The target is the DUF4232 domain-containing protein from Streptomyces.

Target sequence: MGGPEPHQRPAPPAASPTAPSPTAPSPTATTAVVACAADGVAFSATSQDEEGKSVRHLLLTVTNTGNKRCHLYQYPYLKFAGARSPIAVIKDSEDAPVTLAPGEKAYAALLATGGRMDTYDTDILPLSLQGPDPGSKASEPLNIDLPGQVPFDDGARVTYWTTASGLALRFIMTS

Starting binder: MTYKGIEVHLYIDKEPNEEGRVWYFVEFYYSVDGDDYKPQAVVAFSLRRALRAVKRVIDEALAQ

The two are predicted to dock like this:
């Protein structure tokens, strides 16, 4: 059975649109915090499997390398060239929105295979950051180095961004 | 536990996965330089690796 059950964790409040969309910049002296951009972050993908074992459980780590706070939205958008669709998200992994101060890190977990028969091996993971609206992009795709050749299949799944590695990884450890 | 002079409060759970392979979920809390309590969590396929991951998180916090 799954580890710590997140039943007691409320979903983050959905972004509720107030009636009018703001068309002008906010007048309150808030500097709008922007989406994290590809040139302001660094990524790593690390195996969580034992040395010598096939890589299946990956931790994706993003670090704000810029000098300003930025927002991470949704989950990493992961779509291989030639794939019909991106890697599907684990909806139950949604947590509070993530804002990164300079030097701070966030995490997502990636399960590479879900027991399908056909796998494809790759050592590169194309990753796009998303904007605040579903389907919007905050960045062009970046190619993230994987720890060697990793087999993927159509059962691959990815979590939302979160603030601690264990809060992401727990969603992929039942497999 | 205490690591590099930092008191760390650990809560350790373990579960078998669908193939019977045991995995560990460790929640932990610590404070650096008198800052507020910082909740964290790590996961690994052994307790030794989980505790090493705890220490790595703290090492990275101290390097800032």
């Amino acid at each position: 059975m799954g580890g710590p059950e997140p039943h007691q964790r409320p979903a983050p409040p959905a972004a509720s649109p107030t009636a009018p969309s703001p068309t002008a910049p906010s007048p309150t002296a808030t500097t709008a915090v922007v989406a994290c951009a590809a040139d302001g972050v660094a990524f790593s993908a690390t195996s969580q499997d034992e040395e010598g074992k096939s890589v299946r459980h990956l931790l994706l780590t993003v670090t704000n390398t810029g000098n300003k706070r930025c927002h991470l939205y949704q989950y990493p958008y992961l779509k291989f060239a030639g794939a019909r669709s991106p890697i599907a998200v684990i909806k139950d992994s949604e947590d509070a929105p993530v804002t990164l101060a300079p030097g701070e890190k966030a995490y997502a977990a990636l399960l590479a295979t879900g027991g399908r028969m056909d796998t494809y091996d790759t050592d590169i993971l194309p990753l796009s950051l998303q904007g605040p609206d579903p389907g919007s992009k905050a960045s062009e795709p970046l190619n993230i180095d994987l720890p060697g050749q990793v087999p993927f299949d159509d059962g691959a799944r990815v979590t939302y961004w979160t603030t601690a590695s264990g809060l992401a990884l727990r969603f992929i450890m039942t497999s | 536990m205490t690591y590099k002079g930092i008191e760390v409060h650990l809560y350790i759970d373990k579960e078998p996965n669908e193939e019977g392979r045991v995995w560990y979920f460790v929640e932990f809390y610590y404070s650096v330089d008198g800052d507020d309590y910082k909740p964290q969590a790590v996961v690994a396929f052994s307790l030794r690796r989980a505790l090493r991951a705890v220490k790595r998180v703290i090492d990275e916090a101290l390097a800032q």

All structures here, and every gain, loss or lack of change, were estimated by computation rather than measured.

## Variant 1: N17V/A41Q/F45M

Binder N17 touched target T174 and hydrogen-bonded to the S175 backbone. Binder A41 lay against target G166 and L167, sharing a backbone hydrogen bond with G166, and binder F45 rested on target H57 and M173. Predicted affinity fell sharply, so the starting binder remained the working design. No reliable binding mode emerged, and no single mutation could be blamed.

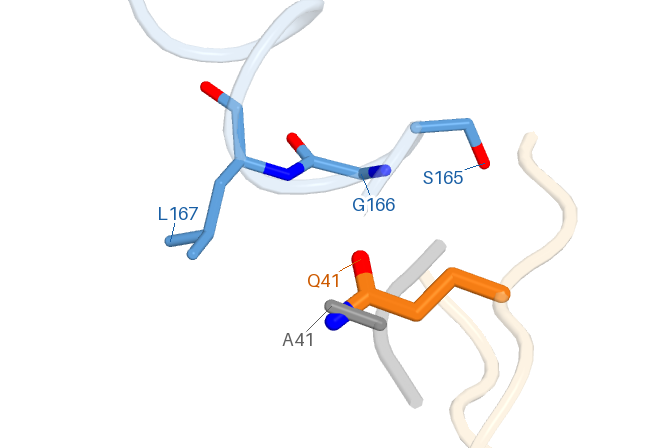
A41Q beside target S165, G166 and L167, with the old side chain gray, the new one orange and target residues blue. The close-ups each come from a single predicted structure, whose polar contacts are dashed; the text follows the consensus of the predictions, so the two can differ.

## Variant 2: A53Q

A53, in the binder's helix, had no lasting target contact. The mutation was predicted to be neutral and was not kept. The glutamine grazed target Q48 and S165, and the binder shifted, gaining contacts with target P4, H7 and P10 that apparently brought no net benefit.

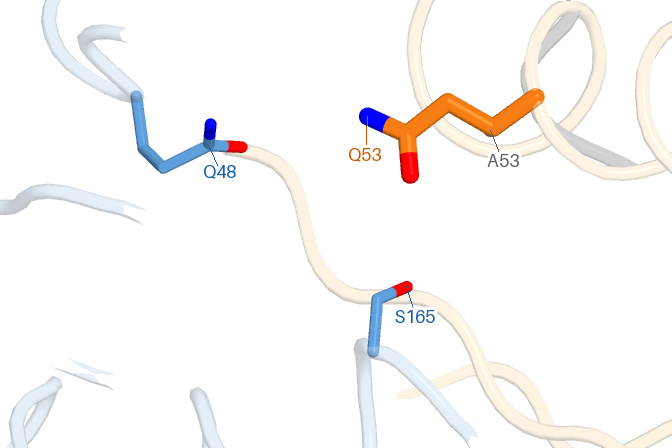
A53Q near target Q48 and S165, with the old binder superimposed on the new pose.

## Variant 3: E18N/W23F/R49A

Binder E18 shared a backbone hydrogen bond with target T174, W23 lay against target R170 and M173, and R49 touched target E50. The variant underperformed badly in silico. N18 kept the backbone bond, A49 lost contact, and F23 traded target R170 for T174. The smaller ring may have covered the target's helix less well, and new salt bridges elsewhere did not rescue the combination.

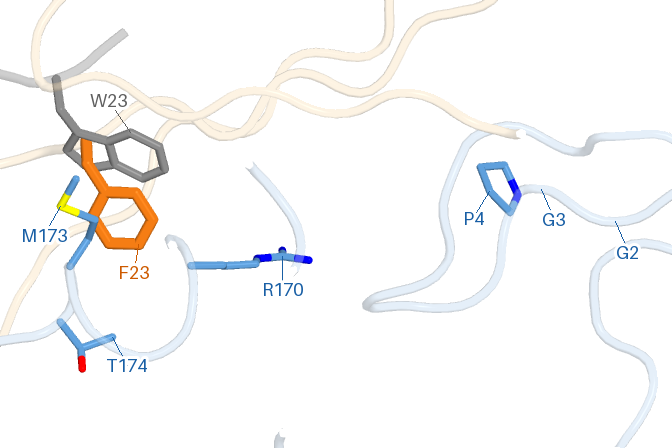
W23F with target residues including R170, M173 and T174.

## Variant 4: E27S/A41T/F45Y

Binder E27 had no stable partner, whereas A41 met target G166 and L167, and F45 met target H57 and M173. This was a far poorer predicted binder. It could not be placed with confidence, so crowding by the branched threonine or the tyrosine hydroxyl remained conjecture.

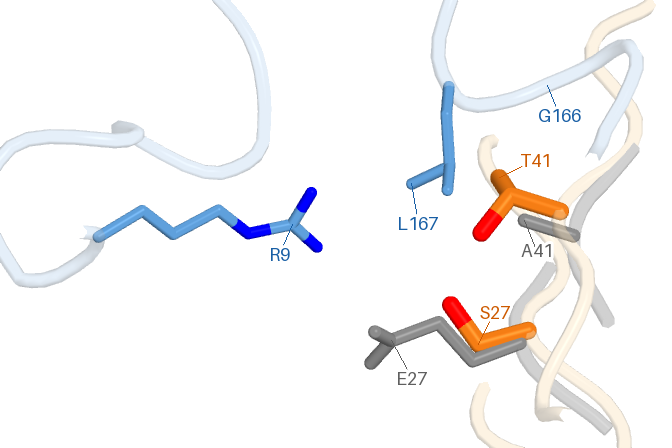
A41T and E27S superimposed on the earlier pose, near target R9, G166 and L167.

## Variant 5: E19R/R21K/P39D

Binder R21 formed a salt bridge with target E50, while loop residue E19 and strand residue P39 had no persistent contacts. Predicted affinity rose, and this variant became the working design.

K21 preserved the salt bridge, D39 remained unengaged, and R19 lay against target R56 despite their like charges. The binder shifted, letting its N17 hydrogen-bond to the backbone of target M173 and its E18 settle against target T174. Better seating along the target's C-terminus may explain the gain, but no mutation could be credited alone.

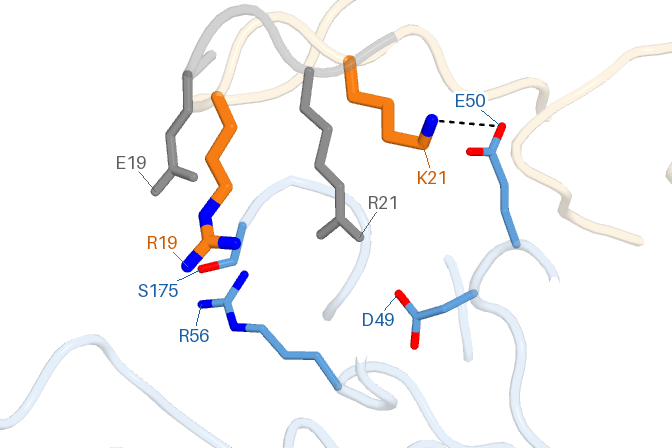
R21K and E19R with target D49, E50, R56 and S175.

## Variant 6: E27Y

E27, on the binder's third strand, had no steady partner on the target. Tyrosine there was predicted to be strongly deleterious. It only brushed target P10, A11 and P12, while binder A41 lost contact with target L167. The bulky ring may have disturbed the seating of the fourth strand.

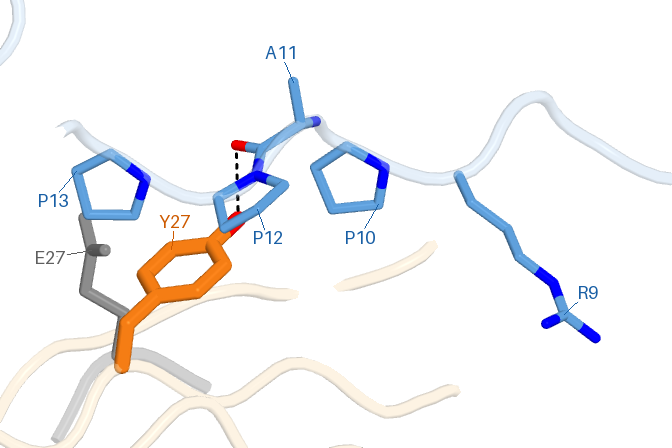
E27Y beside the target stretch from R9 to P13.

## Variant 7: N17V/Y29W/Q40Y

Binder N17 bonded to the backbone of target M173 and touched T174. Binder Y29 had no stable contact, and Q40 skimmed target T163 and A164. The mutations were predicted to impair binding severely. No dependable complex resulted. Valine cannot form the asparagine's side-chain hydrogen bond, although the larger aromatic residues could also have been responsible.

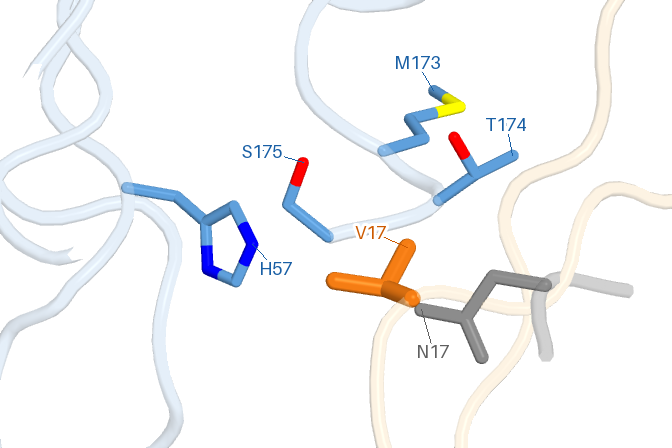
N17V with target H57, M173, T174 and S175.

## Variant 8: E18L/D39E/R49A

Binder E18 lay against target T174 and bonded to its backbone. Binder D39 was unengaged, and R49 lightly touched target D49, E50 and E51. Predicted affinity fell. L18 kept the backbone bond but not the packing, and neither E39 nor A49 held a contact. A looser fit to target T174 was one plausible cause.

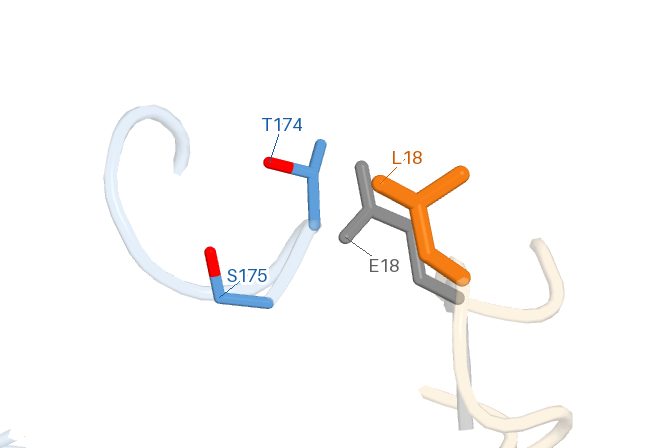
E18L beside target T174 and S175.

## Variant 9: Y11L/E18S/D39E

Of these binder residues, only E18 had a steady partner, target T174. The variant underperformed the working design in silico. L11 grazed target R9 and E39 stayed free, while S18 kept the backbone bond to target T174 and added another hydrogen bond but lost the packing. The added bond may have been a poor substitute, though D39E, shared with variant 8, could not be excluded.

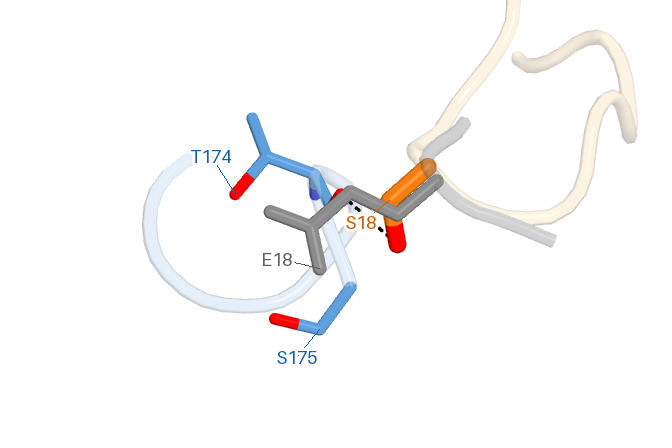
E18S beside target T174 and S175.

## Variant 10: E18L/Y29F/V42A

Binder E18 engaged target T174, Y29 had no lasting contact, and V42 brushed target S165 and G166. The result was a much poorer predicted binder. The pose shifted, with L18 retaining only its backbone bond, F29 free and A42 grazing target G166. Since E18L had accompanied a smaller loss in variant 8, the other mutations may have weakened the support for the binder's sheet.

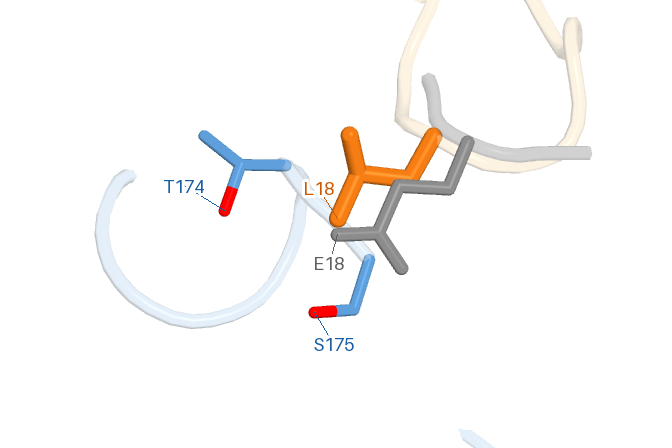
E18L with target T174 and S175.

## Variant 11: V43A

V43, on the binder's fourth strand, pressed against target G166, L169, R170 and M173. Alanine was predicted to improve binding and was carried into the working design. A43 touched only target L169 and M173, but binder R19 now reached target S175, and binder Q40 settled onto target A164. The smaller side chain probably let the sheet sit more snugly against the target's helix, trading local contacts for a better overall fit.

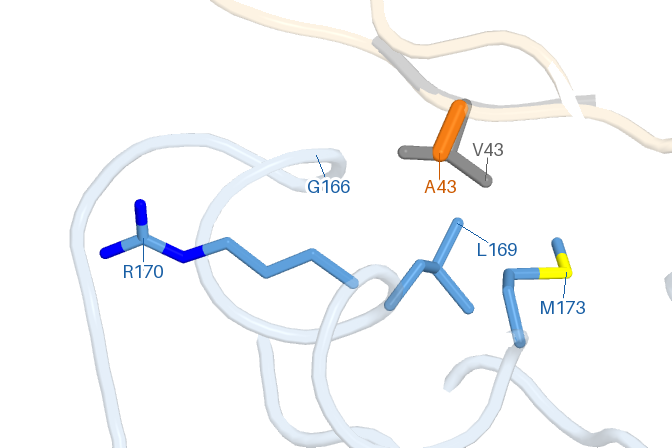
V43A facing target G166, L169, R170 and M173.

## Variant 12: R49S

Binder R49, in the helix, now hydrogen-bonded to the backbone of target D49. Predicted affinity was essentially unchanged, and the mutation was not adopted. Serine made no lasting contact, suggesting that the bond was worth little, as is common where water can replace a polar partner.

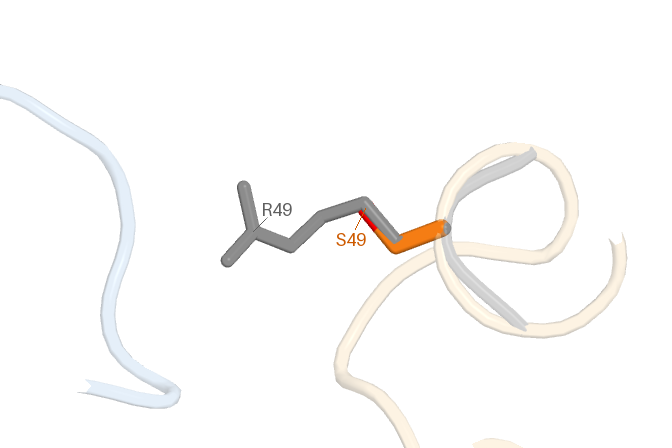
R49S with the old binder superimposed on the new pose and no target residue near enough to draw.

## Variant 13: E18S/A44K/R49K

Binder E18 held target T174, A44 skimmed target M173, and R49 bonded to target D49. The combination was predicted to be highly deleterious. Its placement was uncertain, so contacts offered no explanation, though a long, charged lysine may have fitted poorly at binder position 44.

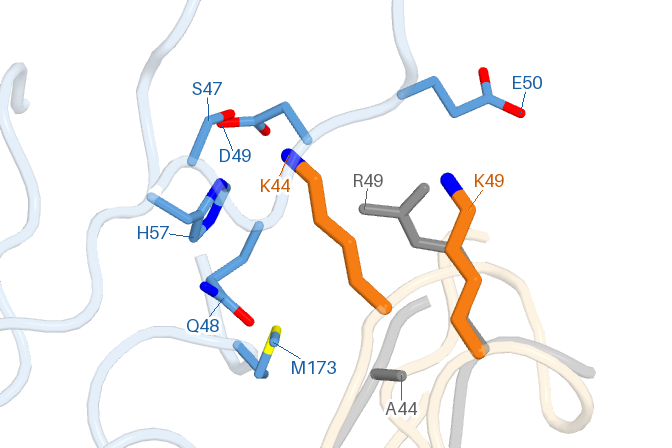
R49K and A44K superimposed on the earlier pose, with target residues including D49, E50, H57 and M173.

## Variant 14: E18N/A41I/F45L

Binder E18 contacted target T174, A41 paired with target G166 and touched L167, and F45 rested on target H57 and M173. Predicted affinity dropped steeply. No convincing complex formed, as in both earlier variants that altered A41 and F45 together. Added bulk at 41 or a changed shape at 45 could account for all three.

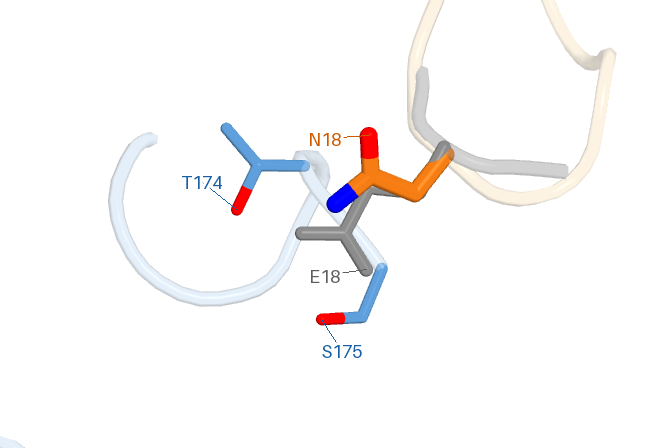
E18N superimposed on the earlier pose, beside target T174 and S175.

## Variant 15: N17L/R19V/E60S

Binder N17 engaged target M173 and T174, R19 lay against target R56 and S175, and E60 grazed target K105. This variant underperformed by a wide margin in silico. L17 still touched target T174 but lost its hydrogen bond, V19 disengaged, and S60 still grazed target K105. The binder shifted, and its E18 let go of target T174. Release of this loop likely outweighed new contacts with target P10, P12 and P13.

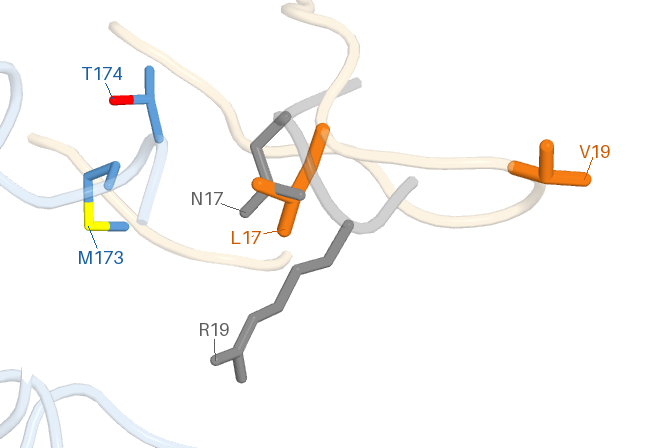
N17L and R19V near target M173 and T174, with the old binder superimposed on the new pose.

## Variant 16: A41R

Binder A41 sat against target G166 and L167, bonded backbone to backbone with G166. Arginine was predicted to impair binding greatly. This mutation alone left no reliable binding mode. Glycine lets a partner's backbone approach closely, and a large side chain at 41 probably blocked that approach, consistent with the variants carrying glutamine, threonine or isoleucine there.

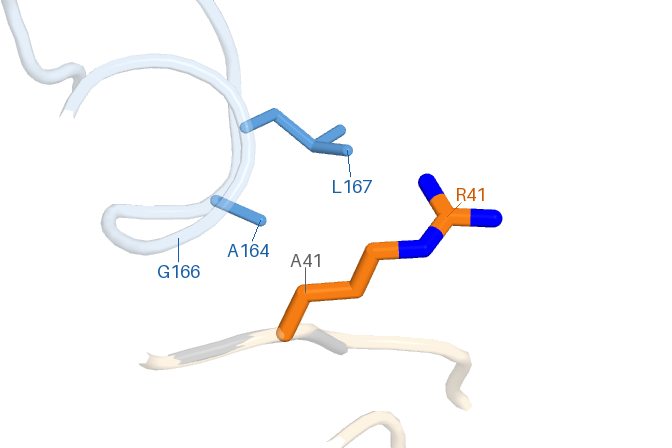
A41R superimposed on the earlier pose, near target A164, G166 and L167.

## Variant 17: R19K/A41R/A43L

Binder R19 touched target R56 and S175, A41 met target G166 and L167, and A43 met target L169 and M173. This was a far poorer predicted binder, with no trustworthy placement. A41R had already sufficed for such a loss, so the effects of the other mutations could not be judged.

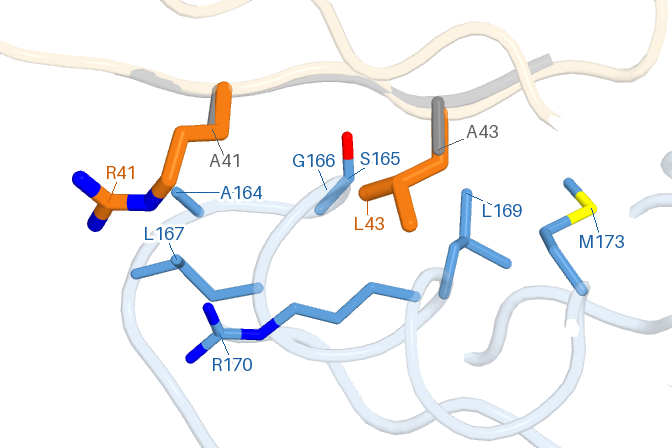
A41R and A43L superimposed on the earlier pose, with target residues including G166, L167, L169 and M173.

## What the predictions favor

The best design was variant 11, carrying E19R/R21K/P39D/V43A. It far outperformed the starting binder in silico, and its interface was modelled with confidence.

Final binder: MTYKGIEVHLYIDKEPNERGKVWYFVEFYYSVDGDDYKDQAVAAFSLRRALRAVKRVIDEALAQ

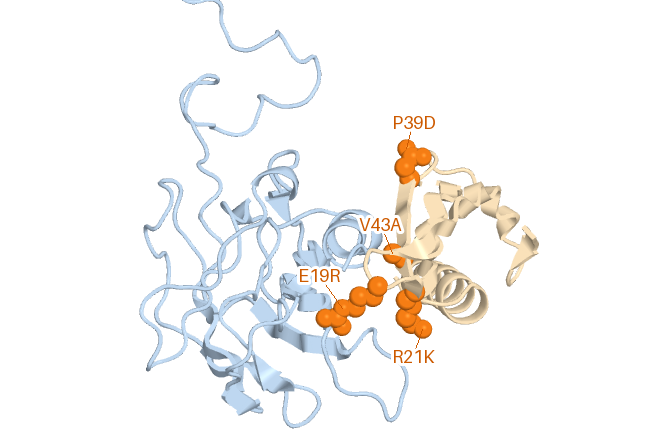
The final complex, with the target pale blue, the binder pale orange and the side chains of E19R/R21K/P39D/V43A as orange spheres.

The predictions favor a sheet lying close against the target's helix around G166, with small side chains at the point of closest approach. Alanine suits binder position 41, whose backbone bonds to target G166, and is preferred over valine at 43. Around these, binder W23, F25 and F45 supply aromatic surfaces that together cover target G166, R170, M173 and H57, although none was mutated alone.

They also favor a hold on the target's C-terminus: a hydrogen-bonding asparagine at binder position 17, a glutamate at 18 that lies against target T174 and pairs with its backbone, and a long arginine at 19 reaching target R56 and S175. These preferences are less certain because they come from combined mutations. Binder position 49 tolerates serine.

The predictions argue against enlarging binder A41, placing tyrosine at 27, or making residues 17 to 19 hydrophobic. Extra contacts with the target's proline-rich N-terminal stretch never came with a gain in predicted affinity.